Substitutions in a nanobody against a PF06252 family protein

The target is a PF06252 family protein from Peptostreptococcaceae, or possibly one domain of it: MMKISKSQIQKLYAIASKLNLVENGNKNDNFHSIVYSVTGKNSVSELTGAEFYKVRDRLIEIQNDAKDNSKSDKDNKYKKKTKKEEVNGLEGMTQGQCKKVWYLMYELEKVSPSSAKIGERLKGIIKKQLKIDVDVKKPFVWLTYKQGNQLIEILKKYVENVKT

The starting nanobody, numbered sequentially along its chain, is: QVQLVESGGGLVQAGGSLRLSCAASGSTYRFFMMGWYRQAPGKQRELVATINSNGITDYADSVKGRFTISRDNAKNTVYLQMNSLKPEDTAVYYCRHAAVVGDNAINYWGQGTQVTVSS

Co-folded model of the target and the binder:
Amino acid sequence: MMKISKSQIQKLYAIASKLNLVENGNKNDNFHSIVYSVTGKNSVSELTGAEFYKVRDRLIEIQNDAKDNSKSDKDNKYKKKTKKEEVNGLEGMTQGQCKKVWYLMYELEKVSPSSAKIGERLKGIIKKQLKIDVDVKKPFVWLTYKQGNQLIEILKKYVENVKT
Amino acid sequence: QVQLVESGGGLVQAGGSLRLSCAASGSTYRFFMMGWYRQAPGKQRELVATINSNGITDYADSVKGRFTISRDNAKNTVYLQMNSLKPEDTAVYYCRHAAVVGDNAINYWGQGTQVTVSS
Repeated sequence: MMKISKSQIQKLYAIASKLNLVENGNKNDNFHSIVYSVTGKNSVSELTGAEFYKVRDRLIEIQNDAKDNSKSDKDNKYKKKTKKEEVNGLEGMTQGQCKKVWYLMYELEKVSPSSAKIGERLKGIIKKQLKIDVDVKKPFVWLTYKQGNQLIEILKKYVENVKT
Repeated sequence: QVQLVESGGGLVQAGGSLRLSCAASGSTYRFFMMGWYRQAPGKQRELVATINSNGITDYADSVKGRFTISRDNAKNTVYLQMNSLKPEDTAVYYCRHAAVVGDNAINYWGQGTQVTVSS
């Protein structure tokens, strides 16, 4: 009997949750994709004890890769809606976020006009504030849902700061 | 460390075909977005095609109908089937993968593979 123990399952979920890889009730989340890519299995409870160590080591490797880019975070991506408004899949920006970003960019243009085209301006803000190179025609493709929220808050502050 | 390795580039005559692959070595992430860029000499790098985790694709106008992007989520591999190649498609092709890790999007780039289309 080489089944994974409850304690081992809890350890995997603890690590994955710290990394924001778990979405409760979503077996297609990043955590289950990692489990599948390492083991060929869709269910954590079906892992062996040996497979626990393989998945754990992979999660630790992911954690180490992310450390240098870490921002302060407190929020989890609890319960992303699987609506037809998705632009970038489950973990990406939604259509609503994209529309809100454009709304704020046009507000910013009204109160603080720029000689740069609005798309180049947005690309510059994303590069400066989020450290991601994006494309003017498709600026949101490489951003997460959380970064979409961050971008919205950044733009709100840009607009607010200009009005003062 | 995640490394993206492209393969499948080379020299081909106009009208020919090539299939590019890009595998993520050392990675167990689920990538929410995969895609291909290209950069011709003296030009800015441009986005060619993307495919999200649900299989929804998007293409640059210049390649629509000729190129097909696909992905294998289990292998964290993205493919670009390039048909009806033109000299204008000559470029270094780069893959790009994006994953959520912690609170951040981590974007990984390949080293590039040369595609040369002769007339």

Every structure and outcome here is computed, and none comes from a binding measurement.

1. The binder's Tyr29, in CDR1, has no steady contact with the target. What does Y29L do?

Result: Computed binding goes down, and the starting design remains the current lead. Leu29 finds no partner either, but the pose shifts: binder Arg30 loses its salt bridge to target Glu91, and binder Phe32 leaves target Glu91 and Gly92. The cost is probably indirect.

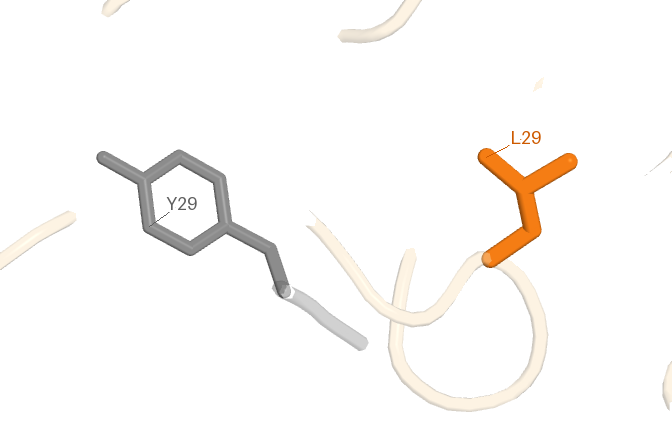
Y29L, with the old side chain gray and the new orange; target residues, blue in close-ups, are too distant to appear here. The close-ups each come from a single predicted structure, whose polar contacts are dashed; the description keeps to bonds found in a majority of the models.

2. Binder Met34 grazes target Trp142, binder Asn52 brushes target Val87, Asn88 and Gly89, and binder Tyr29 is free. How do Y29D, M34F and N52F fare together?

Result: Computed binding goes down sharply, and the set is dropped. No reliable pose emerges, so crowding by the new rings is only a guess.

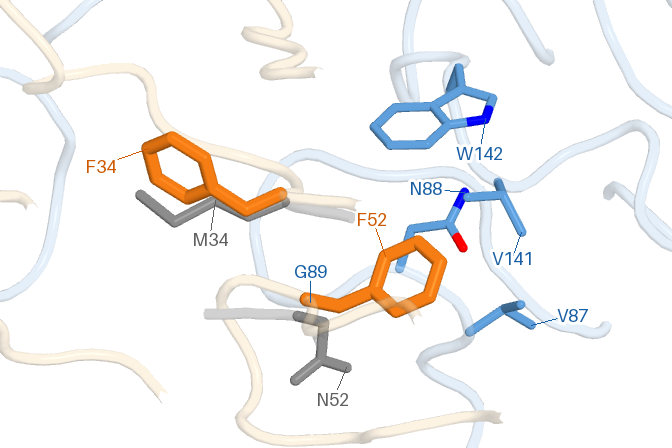
N52F and M34F overlaid on the earlier pose, with target Val87, Asn88, Gly89, Val141 and Trp142.

3. In CDR3, binder Asn107 only just reaches target Ile132 and Trp142. What follows from N107H?

Result: Computed binding goes up, and this becomes the current lead. His107 packs against both residues, and in the shifted pose binder Asp58 adds packing against target Lys138. A flat imidazole ring probably covers this nonpolar patch better than a small amide does.

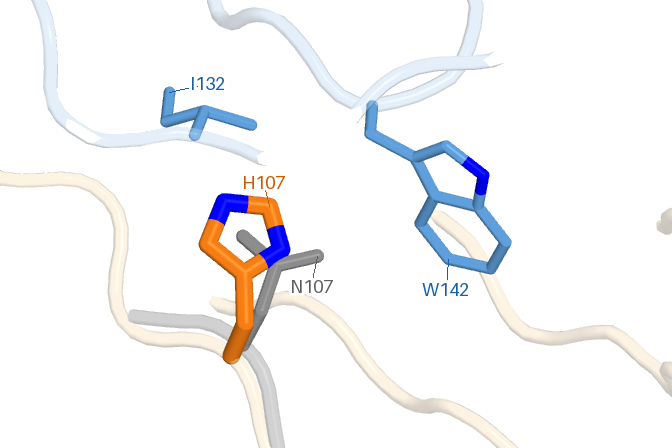
N107H beside target Ile132 and Trp142.

4. Binder Arg30 now hydrogen-bonds to target Ser33, binder Ser53 to target Glu91, and binder His107 rests on target Ile132 and Trp142. What do R30S, S53N and H107M do?

Result: Computed binding goes far down, so the lead stands. Both hydrogen bonds vanish, Met107 retains only Trp142, and binder Arg96 loses its bond to the backbone of target Asp133. The lost polar contacts may explain the drop, though no single substitution can be blamed.

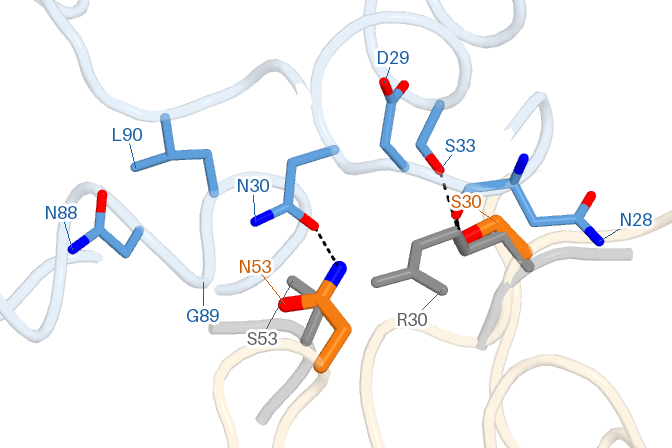
R30S and S53N near target Asn30, Ser33, Asn88 and Leu90.

5. Binder Arg96 and Ala98 lie against target Trp142, which binder Gly35 skims; Arg96 also bonds to the backbone of target Asp133. What happens with G35M, R96I and A98Y?

Result: Computed binding goes down steeply, with no dependable pose, and the set is discarded. Extra bulk around Trp142 and removal of the arginine's hydrogen bond are both plausible causes.

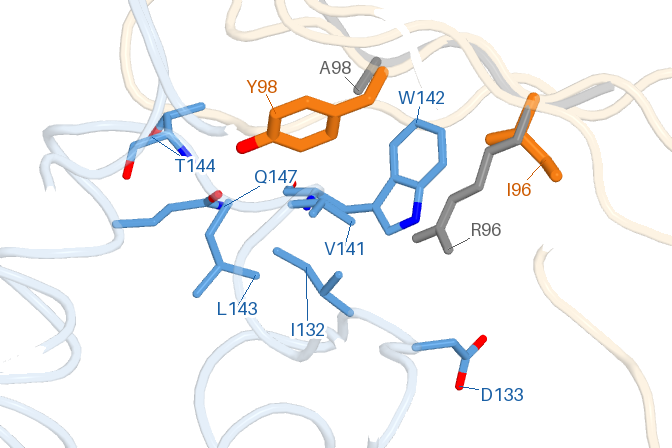
A98Y and R96I overlaid on the earlier pose, with target Asp133, Trp142, Leu143 and Thr144.

6. Binder Tyr29 still lacks a steady partner. What does Y29L do in the lead that carries His107?

Result: Computed binding is about unchanged, and tyrosine stays. Leu29 brushes target Tyr36, while binder Asp103 gains packing against target Lys146. The contrast with step 1 suggests that this substitution's effect depends on the surrounding sequence and pose.

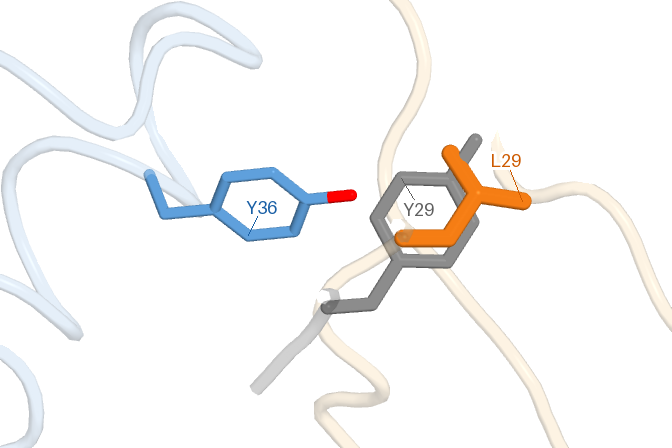
Y29L beside target Tyr36.

7. Binder Phe32 nestles among target Glu91, Gly92, Trp142, Leu143 and Thr144. Binder Asn52 bonds to the backbone of target Glu86 and Val87, and binder Asn54 grazes target Asn30 and Leu90. How do F32V, N52T and N54R fare?

Result: Computed binding goes down, and the lead is kept. In a shifted pose, Arg54 leans on Glu91, but Val32 and Thr52 make only glancing contacts. These short, branched side chains probably cannot replace the ring's broad packing and the amide's hydrogen bonds.

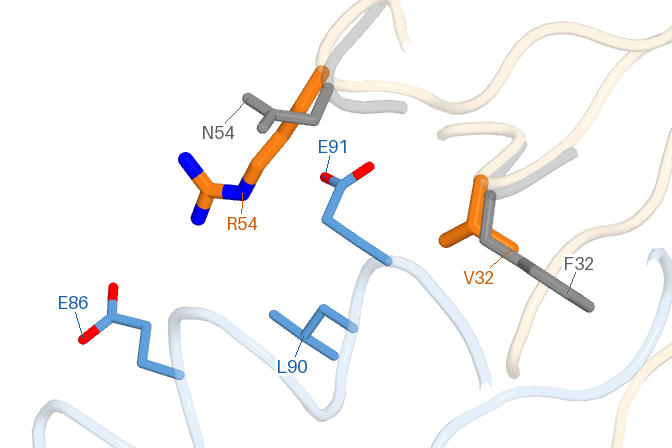
N54R and F32V with target Glu86, Leu90 and Glu91.

8. Binder Arg30 and Ser53 hydrogen-bond to target Ser33 and Glu91 respectively, and binder Met33 lies against target Val141 and Trp142. What comes of R30Q, M33F and S53T?

Result: Computed binding goes down heavily, and none is retained. The complex is too uncertain for its contacts to be read, although a rigid ring might fit poorly where flexible methionine sits.

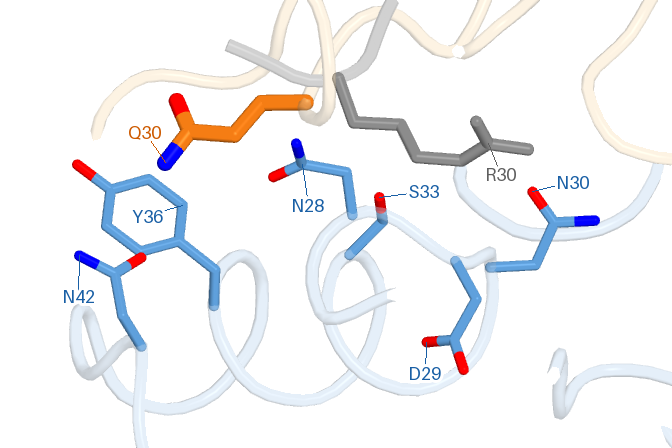
R30Q overlaid on the earlier pose, with target Asn28, Asp29, Ser33 and Tyr36.

9. Binder Thr28, in CDR1, makes no lasting target contact. Does T28M matter?

Result: Computed binding holds about level, and threonine stays. Met28 is also unengaged, which probably explains the tolerance. Binder Val100 loses its packing against target Thr144 at no evident cost.

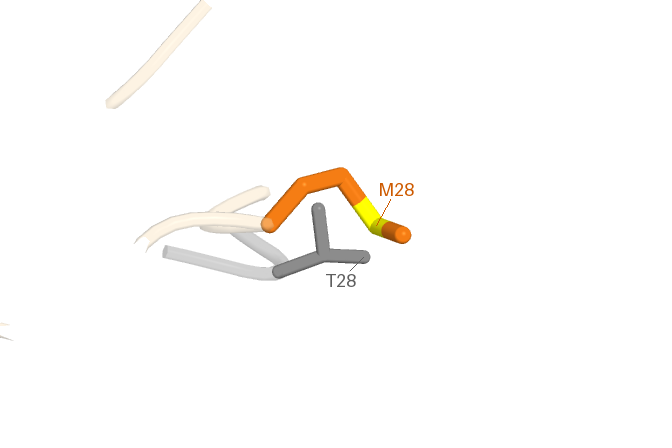
T28M, with no target residue near enough to draw.

10. In CDR3, binder Ala98 contacts target Trp142, binder Val100 contacts target Thr144, and binder His107 covers target Ile132 and Trp142. What is the net effect of A98G, V100I and H107S?

Result: Computed binding stays much the same, and the lead is unchanged. Gly98 scarcely reaches Trp142 and Ser107 loses contact, while Ile100 adds packing against target Tyr36 and Ser37 and bonds to Tyr36 through its own backbone. Gains and losses may cancel.

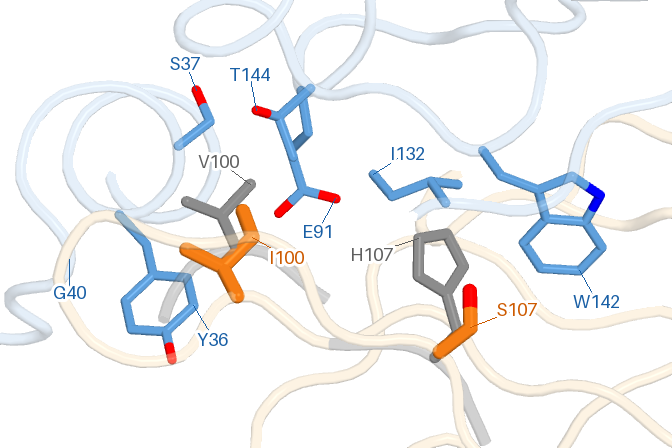
V100I and H107S with target Tyr36, Ser37, Ile132, Trp142 and Thr144.

11. Binder Asn54 lightly touches target Asn30 and Leu90, binder Thr57 is free, and binder Arg96 engages target Asp133 and Trp142. What do N54Y, T57Y and R96L bring?

Result: Computed binding goes down, so the set is left behind. Tyr54 packs against target Leu21, Ile34, Ile62 and Glu91, while Tyr57 finds no partner. Leu96 keeps Trp142 but cannot bond to the Asp133 backbone, and binder Leu47 leaves target Asp135. These losses may outweigh the new packing.

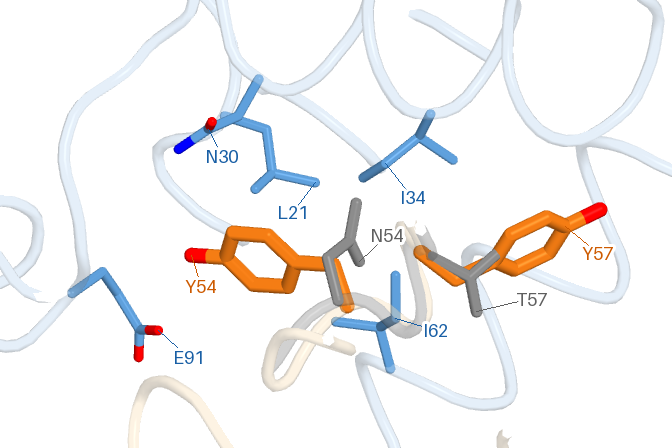
N54Y and T57Y with target Leu21, Asn30, Ile34, Ile62 and Glu91.

12. Binder Arg96 lies against target Trp142 and hydrogen-bonds to the backbone of target Asp133. What does R96N do alone?

Result: Computed binding goes down sharply, no trustworthy pose remains, and arginine stays. Asparagine can donate hydrogen bonds, but it is probably too short to cover the indole ring and reach that backbone. This step isolates the importance of position 96.

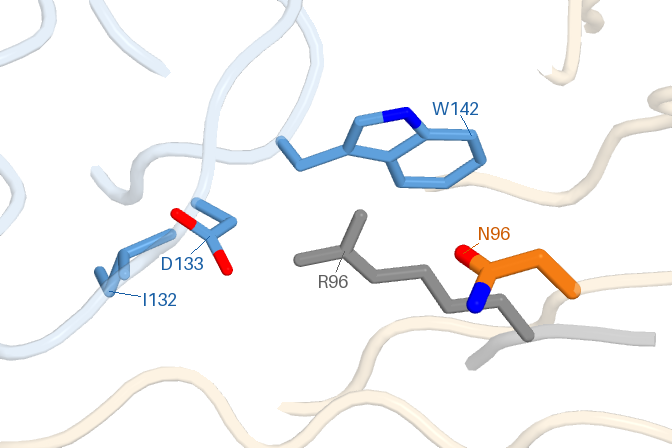
R96N with target Ile132, Asp133 and Trp142.

13. Binder Ile56, in CDR2, rests against target Glu86. In CDR3, binder Asp103 forms a salt bridge with target Lys146, and binder Ala105 skims target Thr144 and Gln147. How do I56N, D103G and A105S fare?

Result: Computed binding goes up, and all three enter the current lead. With a shift in pose, Asn56 adds a hydrogen bond to Glu86, the Gly103 backbone bonds to Thr144, and Ser105 bonds to Gln147. Together these polar matches appear to outweigh the lost salt bridge, though their separate shares are unknown.

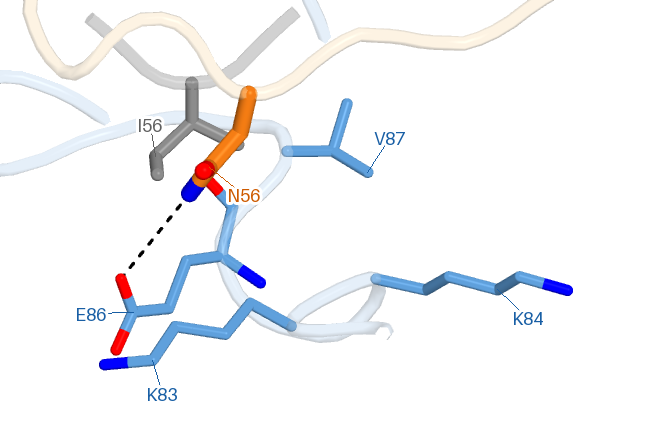
I56N with target Lys83, Lys84, Glu86 and Val87.

14. Binder Phe32 sits against target Glu91, Trp142, Leu143 and Thr144. What does F32R do?

Result: Computed binding goes down, and phenylalanine is kept. The pose shifts, and Arg32 bonds to the backbone of target Val141 and Trp142 but packs only against Glu91. Those bonds probably fail to repay the lost aromatic packing and the cost of stripping water from a charged group.

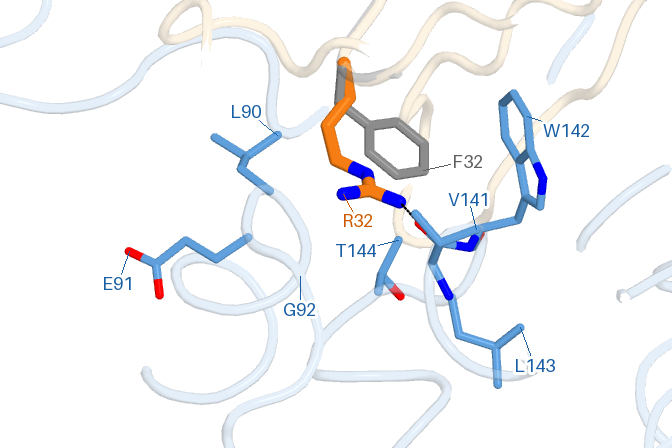
F32R with target Glu91, Val141, Trp142, Leu143 and Thr144.

15. Binder Gly35 grazes target Trp142, while binder Gly103 and Ser105 bond to target Thr144 and Gln147 respectively. What follows from G35A, G103F and S105Y?

Result: Computed binding goes down, leaving the lead in place. In a different pose, Ala35 meets Trp142, Phe103 meets target Leu19, Ala66 and Gln95, and Tyr105 meets target Gly92, Met93, Phe140 and Val141. The bonds to Thr144 and Gln147 are gone, suggesting that the large rings force a less favorable arrangement.

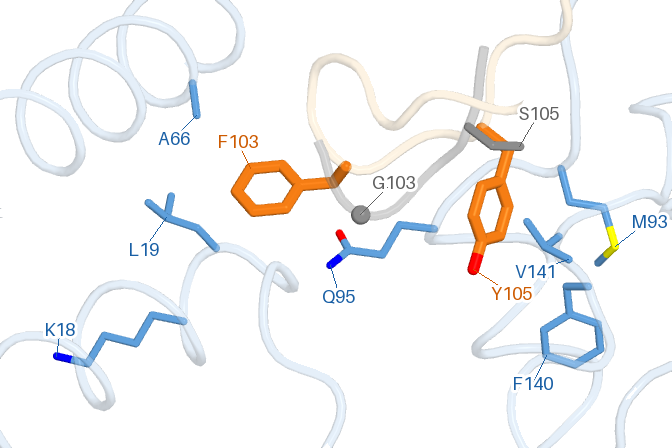
S105Y and G103F with target Leu19, Ala66, Met93, Gln95, Phe140 and Val141.

16. Binder Asn54 now brushes target Gly89 and Leu90. What happens with N54G?

Result: Computed binding hardly moves, and asparagine stays. Gly54 grazes target Asn30, binder Arg30 picks up target Asn28 and Ser33, and binder Val100 regains target Thr144. The asparagine side chain seems to contribute little.

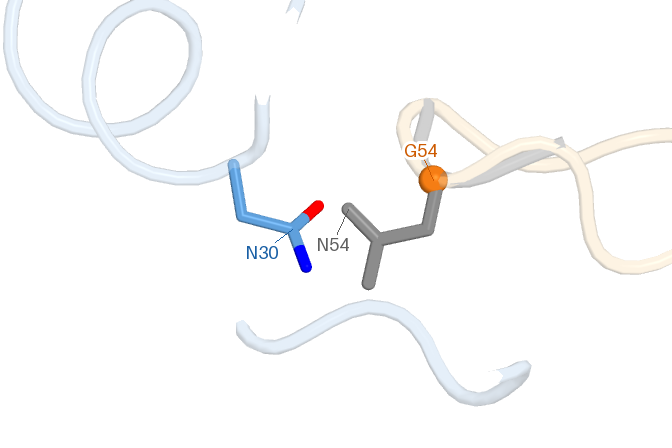
N54G beside target Asn30.

17. Binder Thr28 is free, binder Ala98 rests on target Trp142, and binder Gly102 skims target Gly40 and Lys146. What do T28N, A98Y and G102S do?

Result: Computed binding goes far down, without a credible pose, and the set is dropped. Step 5 also contains A98Y and ends similarly, which suggests crowding at Trp142, but neither step isolates it.

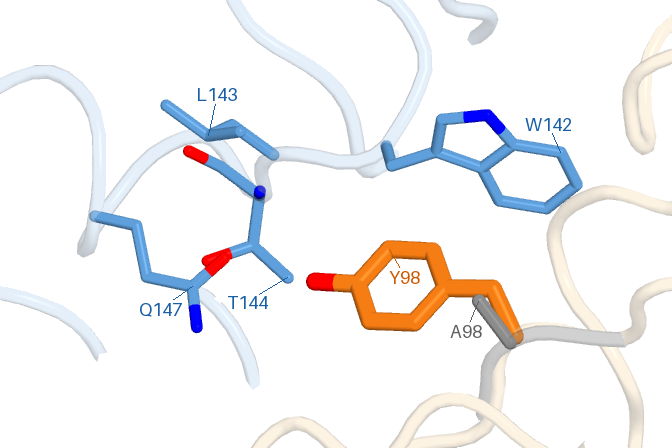
A98Y overlaid on the earlier pose, with target Trp142, Leu143, Thr144 and Gln147.

The best design comes from step 13 and carries I56N, D103G, A105S and N107H. Its modelled interface is confident, and its computed binding is far above that of the start.

Its sequence is: QVQLVESGGGLVQAGGSLRLSCAASGSTYRFFMMGWYRQAPGKQRELVATINSNGNTDYADSVKGRFTISRDNAKNTVYLQMNSLKPEDTAVYYCRHAAVVGGNSIHYWGQGTQVTVSS

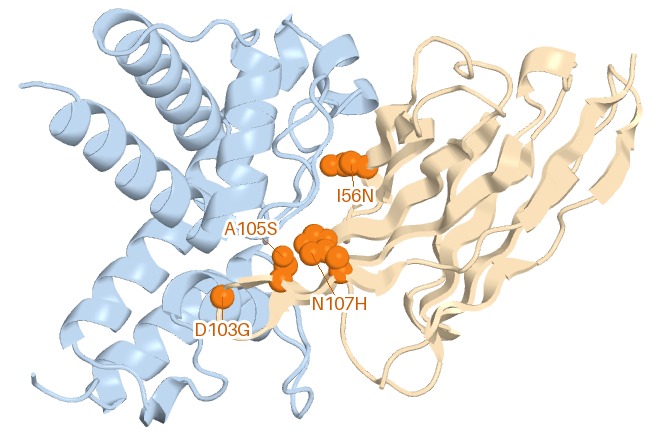
The final complex, with the target pale blue, the binder pale orange and the side chains that differ from the start as orange spheres.

The predictions favor a binder that surrounds target Trp142 with an aromatic ring at 32, methionine at 33, framework Tyr37, a long arginine at 96, a small residue at 98 and histidine at 107. Single substitutions support Phe32, Arg96 and His107, although the histidine can be lost without net cost in one combination.

Around this core, they favor polar side chains with partners in reach. In CDR2, binder Asn52 and Asn56 bond to the target loop at Glu86 and Val87, binder Ser53 to target Glu91, and binder Asp58 pairs with target Lys138. In CDR3, binder Gly103 and Ser105 bond to target Thr144 and Gln147. Binder positions 28 and 54 appear more forgiving.

The predictions weigh against shortening Arg96 or replacing the ring of Phe32 and, less certainly, against bulky residues at binder positions 98, 103 and 105. New contacts elsewhere seldom make up for disturbing the fit around target Trp142.